Designing a minibinder for an Acinetobacter tail fiber assembly protein

A histidine stands out in the binding site of this Acinetobacter tail fiber assembly protein, where it meets both a loop and a helix of a 72-residue minibinder. The binder's long opening loop runs along a target strand, while its two helices rest against a largely helical surface.

Target sequence: MKYFKKVDGSVWAFEQDGSQDELITEEFTAMTAEEIDRHLNPQNYFTDAEKAAIAAQQKMIHAQSEYDRVSIEITRLNDAIEDEDGDLEELNNDKAVLVDYRKSLRTFLKSDGLGELPDEPQQ

Starting binder sequence: QRRRRAPRQVPPPFSDEQMEVLWGAVLALLARLRDADDDDDDEELREIREIYDRLLPLIEQYYRAKAAAEAQ

In silico complex, binder last:
């Protein structure tokens, strides 16, 4: 593919064999090899500060997913406790571990990803 | 050999998950800029603004290309 850009910053691809060359109007500017690489592989051009911001957000997304998963598990444990379906001491201990983990996740989520992500409890 | 008459827009190669991360990062940076007061470190705020200015166009290009593809 050959790559061109418009003034609005959008990147457009045309067939390498020239079959679409009549569609390359004056609104398109040929891209250099570096411009193409920056567009197709933007991850290779992030600064350390940008990588840190992205990593913080990845942790935020993970923490939210873990919060939601643990909330479902706590609900299942509560149902089992209510139904007396198993060893109640063991069920309550398992629940206490997950409740504590969820509190740590909530604290991390309030830090906007700047704190330390809690470790998943061993089970 | 099938050819399309219209050229196609090429968005930055991010998955939907990667775009969620980038968008969230941009929103977090914007929130820090909005919450800054006169006593905040000007160099830190400038760095945050530079990150915001570099990431936002990638997100805009991605969604613009996605909208164009869906309209066709």
């Amino acid at each position: 593919m050959k790559y061109f850009k418009k003034v609005d910053g959008s990147v457009w691809a045309f067939e390498q064999d020239g079959s679409q060359d009549e569609l390359i109007t004056e609104e398109f500017t040929a891209m250099t090899a570096e411009e193409i690489d920056r567009h197709l592989n933007p991850q290779n051009y992030f600064t350390d500060a940008e990588k840190a911001a992205i990593a913080a957000q990845q942790k935020m997304i993970h923490a939210q997913s873990e919060y939601d998963r643990v909330s479902i598990e706590i609900t299942r444990l509560n149902d089992a406790i209510e139904d007396e379906d198993g060893d109640l001491e063991e069920l309550n201990n398992d629940k206490a571990v997950l409740v504590d983990y969820r509190k740590s996740l909530r604290t991390f989520l309030k830090s906007d990803g700047l704190g330390e992500l809690p470790d998943e409890p061993q089970q | 050999q099938r050819r399309r008459r219209a050229p196609r827009q090429v968005p930055p190669p991010f998955s939907d998950e990667q775009m969620e991360v980038l968008w969230g990062a941009v929103l977090a940076l914007l929130a820090r800029l909005r919450d800054a007061d006169d006593d905040d470190d000007d160099e830190e705020l400038r760095e945050i603004r530079e990150i915001y200015d570099r990431l936002l166009p990638l997100i805009e290009q991605y969604y613009r290309a996605k909208a164009a593809a869906e309209a066709q």

All structures and outcomes here are computed, not measured, with each swap judged by how a predicted interface scores. Each mutant is built on and compared with the current lead, which is at first the starting binder.

1. Problem: Binder Ile51, in helix 2, rests against target Ala49 and Glu50. What follows from swapping isoleucine 51 to valine? Solution: The modelled interface improves, and this mutant becomes the current lead. Valine keeps both contacts, and binder Leu29 now reaches target Ala53. The smaller side chain may let the helices settle closer to the target.

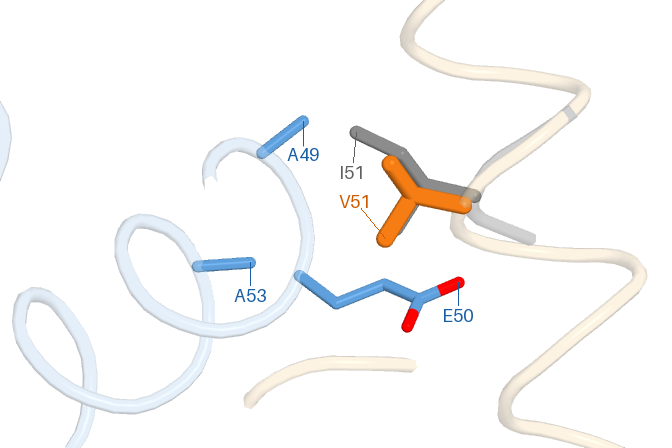
Isoleucine 51 to valine, with the old side chain gray, the new one orange, and target Ala49, Glu50 and Ala53 blue. Throughout, dashed lines are the polar contacts of just the one model drawn; the text counts only contacts that most of the models share.

2. Problem: Binder Val21, in helix 1, touches target Ile54, Gln57 and Gln58. How does valine 21 to proline fare? Solution: The swap is expected to hurt and is dropped. Proline trades target Ile54 for Ile61, while binder Leu29 and Glu47 lose target Ala53 and Ala49, respectively. Despite new contacts from binder Glu20 and Ala25, proline's rigid backbone may seat the helix less well.

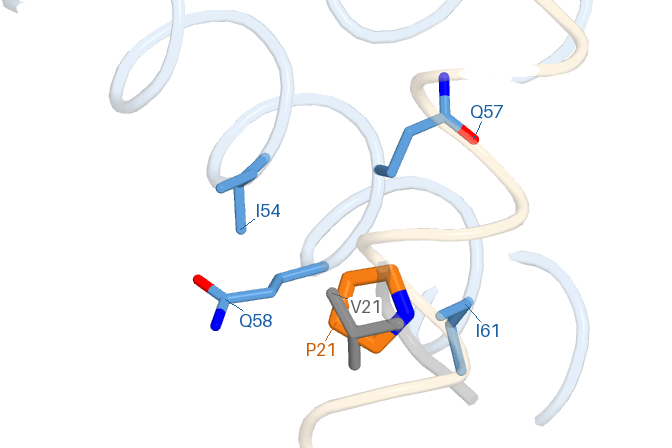
Valine 21 to proline, with target Ile54, Gln57, Gln58 and Ile61.

3. Problem: Binder Arg8, in the loop, forms a backbone-to-backbone hydrogen bond with target Ala13. What does arginine 8 to phenylalanine do? Solution: The mutant is inferior by the score, so arginine stays. The bond survives and the ring lies against Ala13, but contacts around target His39 rearrange and binder Pro13 leaves target Leu40. Accommodating the ring may displace the loop farther along.

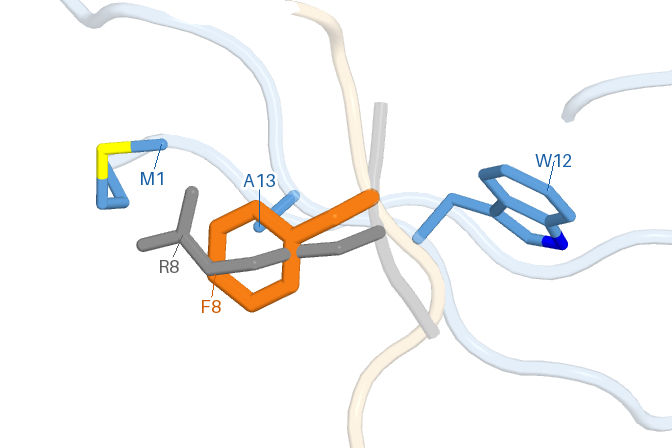
Arginine 8 to phenylalanine, with target Met1, Trp12 and Ala13.

4. Problem: Binder Leu55, in helix 2, leans on target Phe46. What comes of leucine 55 to isoleucine? Solution: The swap is predicted to be tolerated, without displacing the current lead. Isoleucine only grazes target Ile54, binder Phe14 loses Phe46, and binder Glu20 gains target Ile61. Staying hydrophobic may matter more here than the exact packing.

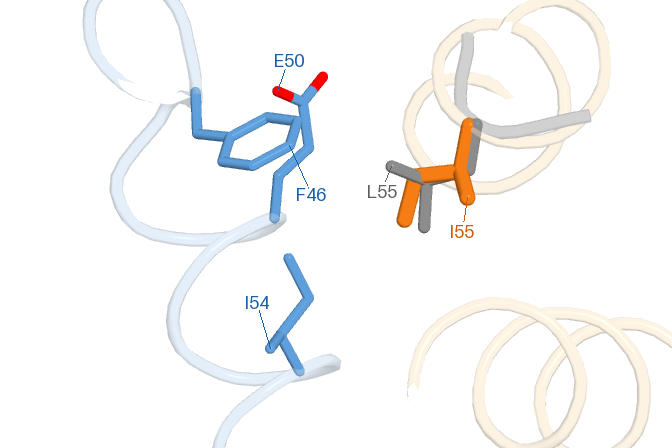
Leucine 55 to isoleucine, with target Phe46, Glu50 and Ile54.

5. Problem: Binder Leu55 still lies against target Phe46. What comes of leucine 55 to lysine? Solution: The swap is predicted to be severely damaging and is discarded. No reliable bound arrangement emerges, so contacts cannot be read. A plausible cause is the cost of burying a charge beside an aromatic patch.

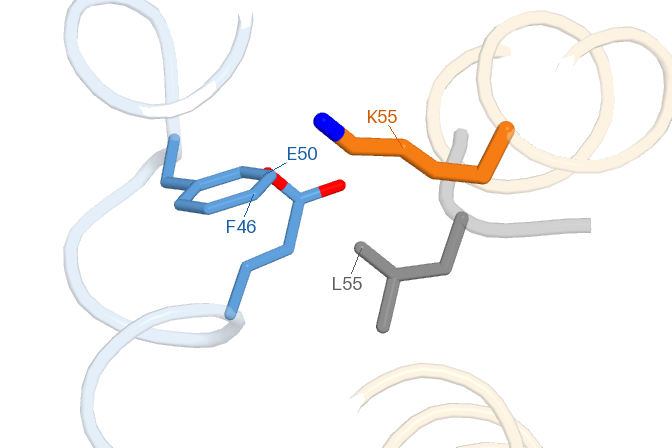
Leucine 55 to lysine, with target Phe46 and Glu50.

6. Problem: Binder Arg8 pairs its backbone with that of target Ala13. How does arginine 8 to valine fare? Solution: The score is about level, and the current lead stands. The bond persists, though binder Val21 slips off target Ile54. A backbone contact probably has no need for arginine, and compact valine seems easier to accommodate than phenylalanine.

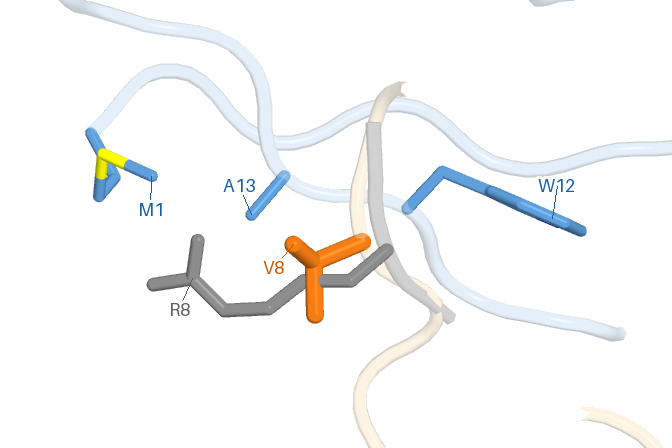
Arginine 8 to valine, with target Met1, Trp12 and Ala13.

7. Problem: Binder Val21 sits among target Ile54, Gln57 and Gln58. What does valine 21 to histidine do? Solution: The modelled interface deteriorates sharply, so valine stays. Histidine hydrogen-bonds to Gln58 and touches target Ile61, but leaves Ile54 and Gln57. As with proline, binder Leu29 and Glu47 lose their contacts, suggesting that a poor fit here shifts both helices.

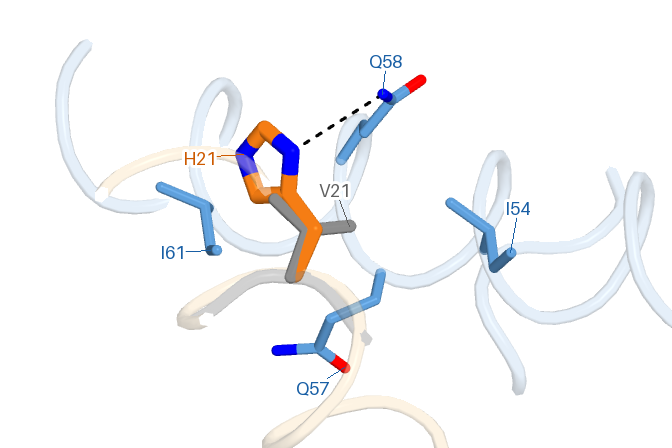
Valine 21 to histidine, with target Ile54, Gln57, Gln58 and Ile61.

8. Problem: Binder Arg64, in helix 2, just brushes target Asp8. What follows from arginine 64 to lysine? Solution: The swap is expected to make little difference and is not kept. Lysine offers the same charge and the same marginal contact, probably too peripheral to matter. Binder Val21 again loses target Ile54 without evident cost.

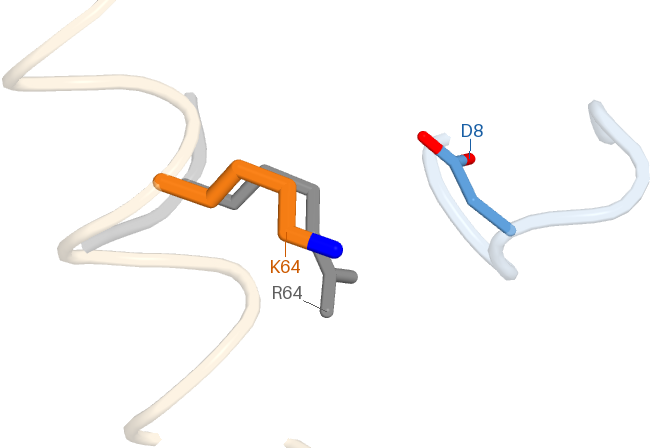
Arginine 64 to lysine, with target Asp8.

9. Problem: Binder Arg5, in the loop, lightly touches target Glu15 and Gln20. What about arginine 5 to glutamine? Solution: The modelled interface holds steady, and the current lead remains. Glutamine skims target Gln20 and Leu23, so the positive charge near Glu15 apparently contributes little.

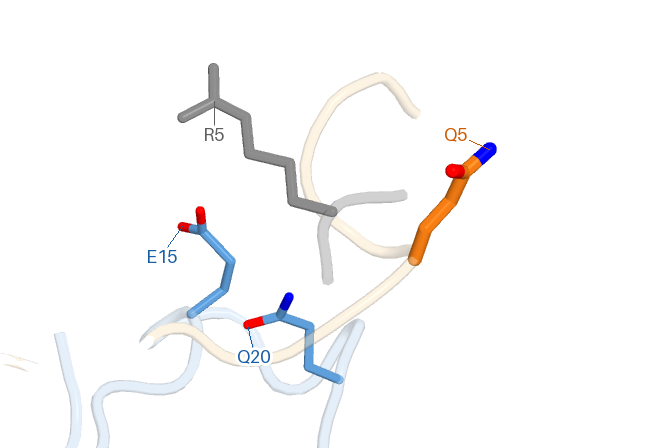
Arginine 5 to glutamine, with target Glu15 and Gln20.

10. Problem: Binder Gln9, in the loop, lies across Ser10 and Trp12 of the target strand. How does glutamine 9 to isoleucine fare? Solution: It is predicted to be tolerated but is not adopted. Isoleucine covers the same residues, suggesting that this contact does not depend on glutamine's polar tip.

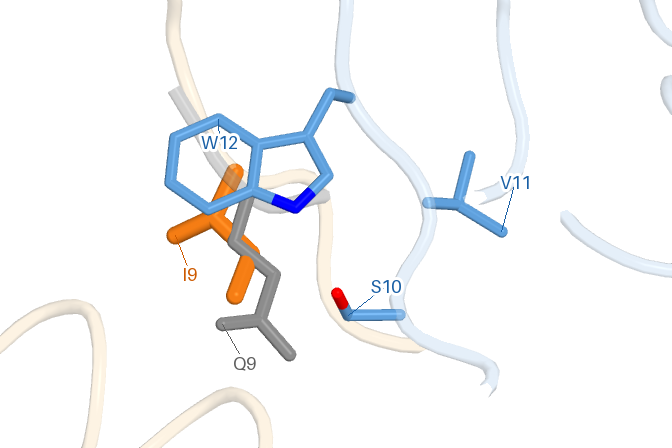
Glutamine 9 to isoleucine, with target Ser10, Val11 and Trp12.

11. Problem: Binder Pro11, in the loop, makes glancing contact with target His39. What does proline 11 to aspartate do? Solution: The swap is expected to hurt and is dropped. Aspartate also only grazes His39, while binder Gln61 loses its hydrogen bond to target Gly9 and binder Val21 leaves target Ile54. The local contact explains little, but proline may help hold the loop's shape.

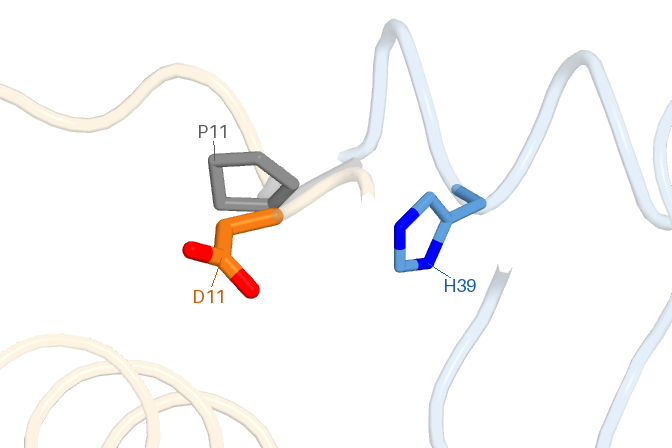
Proline 11 to aspartate, with target His39.

12. Problem: Binder Gln9 rests on target Ser10 and Trp12. What comes of glutamine 9 to methionine? Solution: The mutant is comparable by the score, so glutamine stays. Methionine keeps both contacts, while binder Leu58 gains target Pro42 and binder Val21 loses target Ile54. As with isoleucine, extra hydrophobicity seems to add nothing here.

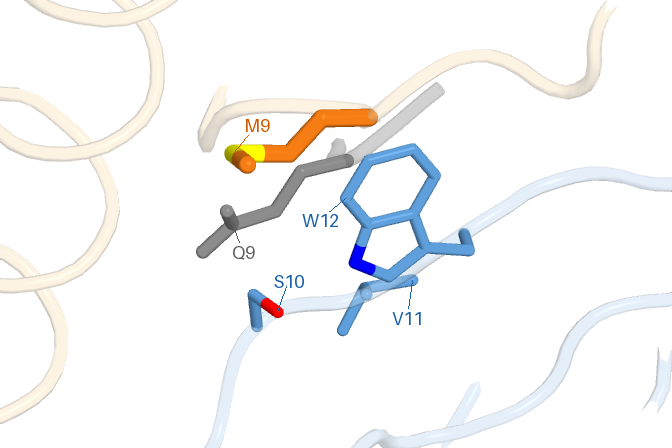
Glutamine 9 to methionine, with target Ser10, Val11 and Trp12.

13. Problem: Binder Arg2, near the start of the loop, has no consistent target partner. What about arginine 2 to proline? Solution: The swap is predicted to be neutral and is not kept. Proline finds no partner either, probably because this end of the chain lies outside the interface.

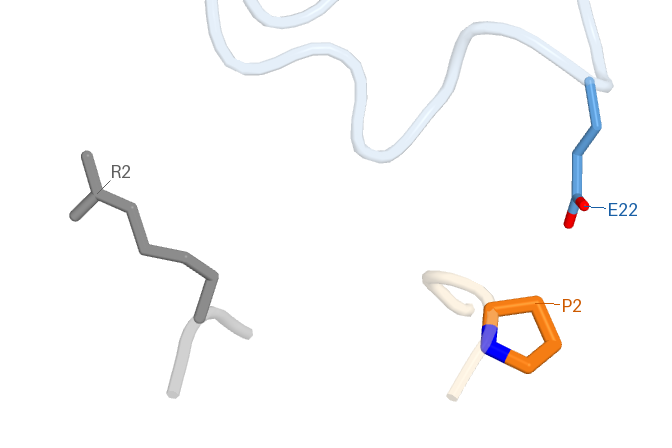
Arginine 2 to proline, with the old binder laid onto the new pose and target Glu22 drawn.

14. Problem: Binder Pro13, in the loop, nestles against target Leu40 and Pro42. What follows from proline 13 to glycine? Solution: The swap is predicted to be advantageous and joins Val51 in the current lead. Gly13 forms a backbone-to-backbone hydrogen bond with target His39, and the backbone of binder Pro11 also bonds to His39. Glycine has the flexibility and amide hydrogen that proline lacks, and the new bonds probably outweigh the lost packing, including that of binder Leu58 on target Phe46 and binder Val21 on target Ile54.

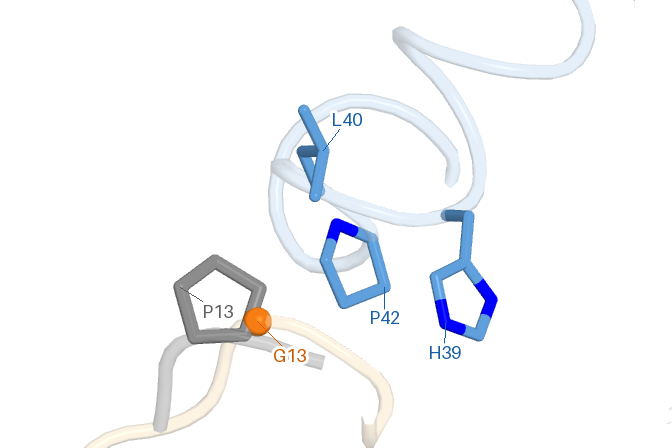
Proline 13 to glycine, with target His39, Leu40 and Pro42.

15. Problem: Binder Phe14, in the loop, presses against target Pro42 and Phe46. How does phenylalanine 14 to proline fare? Solution: The mutant is far inferior by the score and is discarded. Proline keeps only Pro42, although binder Leu58 now touches both target residues. Losing the aromatic packing is a likely cause, and stiffening the backbone beside Gly13 may contribute.

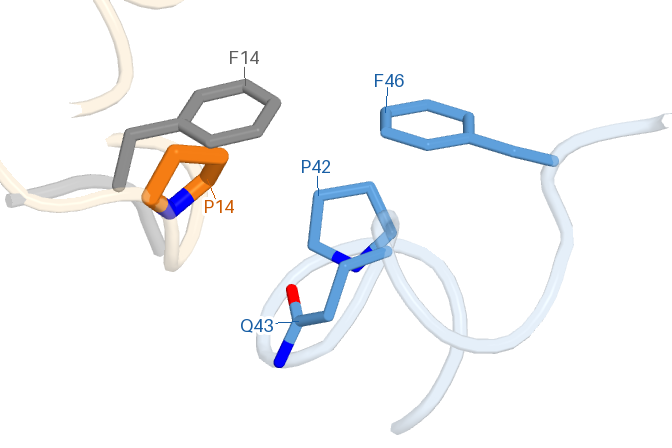
Phenylalanine 14 to proline, with target Pro42, Gln43 and Phe46.

16. Problem: Binder Ala6, in the loop, scarcely reaches target Gln20. What does alanine 6 to leucine do? Solution: The score hardly moves, so alanine stays. Leucine makes the same faint contact, apparently finding no pocket for its added bulk.

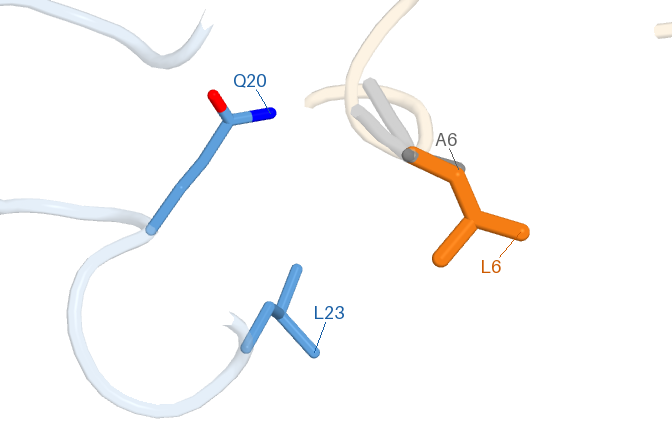
Alanine 6 to leucine, with target Gln20 and Leu23.

17. Problem: Binder Gln61, in helix 2, hydrogen-bonds to the backbone of target Gly9. What comes of glutamine 61 to leucine? Solution: The swap is predicted to be tolerated, and the current lead stands. Leucine cannot make that bond but settles against target Gly9 and Ser10, so packing may compensate.

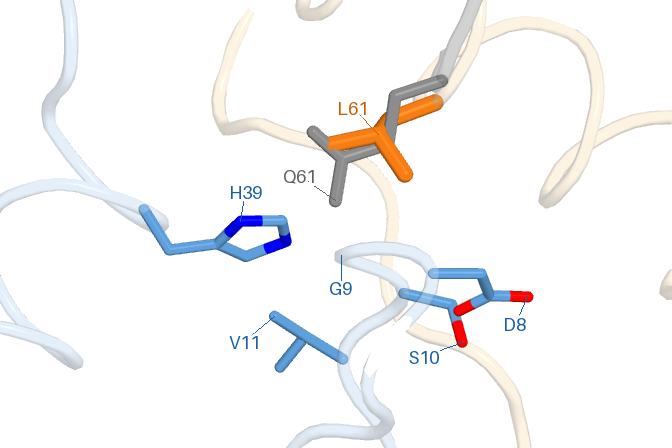
Glutamine 61 to leucine, with target Asp8, Gly9, Ser10, Val11 and His39.

18. Problem: Binder Ala31, in helix 1, makes no lasting contact with the target. What follows from alanine 31 to arginine? Solution: The swap is expected neither to help nor to hurt and is not adopted. Arginine forms a salt bridge with target Asp112, but competition from water and the cost of ordering a long side chain may cancel the gain.

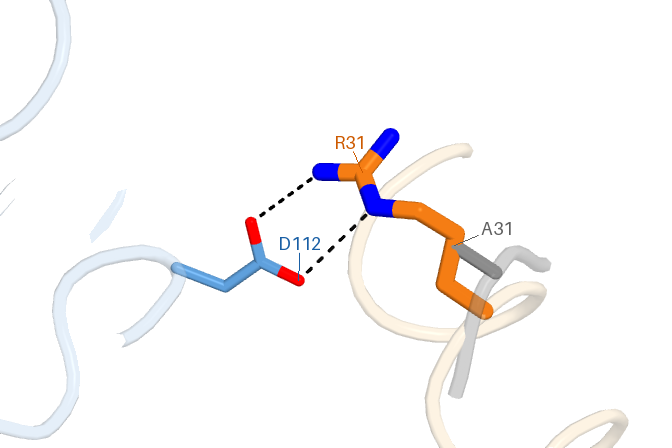
Alanine 31 to arginine, with target Asp112.

19. Problem: Binder Gln18, in helix 1, just skims target Gln43. How does glutamine 18 to glutamate fare? Solution: The mutant is about equal by the score, so glutamine stays. Glutamate has no regular target partner, suggesting that the original contact matters little.

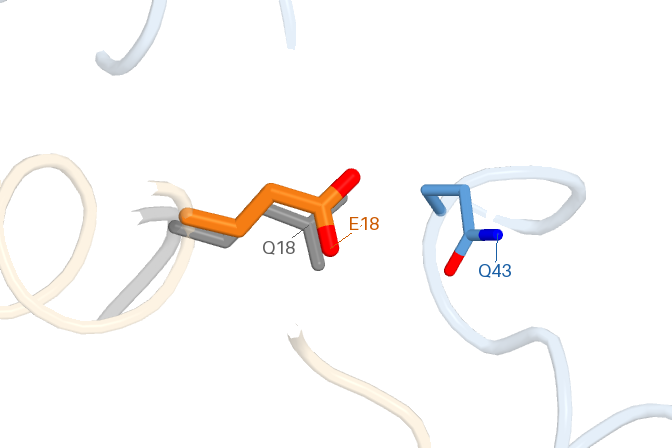
Glutamine 18 to glutamate, with target Gln43.

The best design overall carries isoleucine 51 to valine and proline 13 to glycine. It is far superior to the starting binder by the score, and its interface is predicted with confidence.

Final binder sequence: QRRRRAPRQVPPGFSDEQMEVLWGAVLALLARLRDADDDDDDEELREIREVYDRLLPLIEQYYRAKAAAEAQ

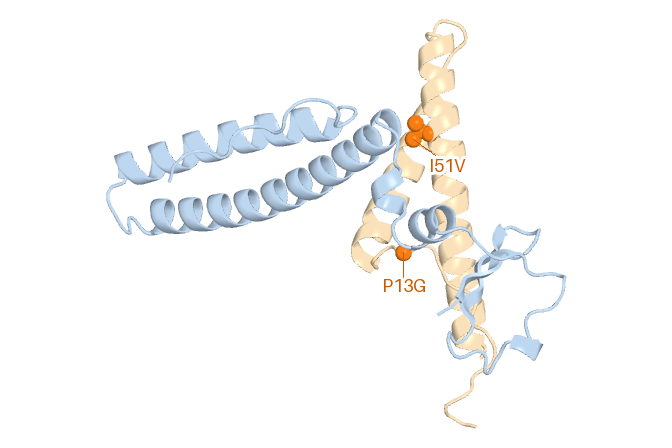
The whole final complex, with the target pale blue, the binder pale orange, and the side chains that differ from the start as orange spheres.

Against this target, the predictions favor a loop held by its backbone. Binder Arg8 and Val10 pair with target Ala13 and Val11, while binder Val10, Pro11 and Gly13 hydrogen-bond to target His39. Among the residues compared, the loop does best with proline at 11, glycine at 13 and an aromatic ring at 14, which covers target Pro42 and Phe46. Binder Pro7 rests on target Trp12, Phe14 and Leu23, though no mutant tests its importance.

In the binder's helices, the predictions favor small hydrophobic side chains at 21 and 51, where valines meet target Gln57 and Gln58, and Ala49 and Glu50, respectively. Position 55, near target Phe46, suits leucine or isoleucine, while binder positions 9 and 61 accept either glutamine or the hydrophobic replacements tried.

The modelled results argue against lysine at binder position 55, proline or histidine at 21, proline at 14, aspartate at 11 and phenylalanine at 8. Swaps at the fringe, even one that adds a salt bridge, leave predicted binding about where it is.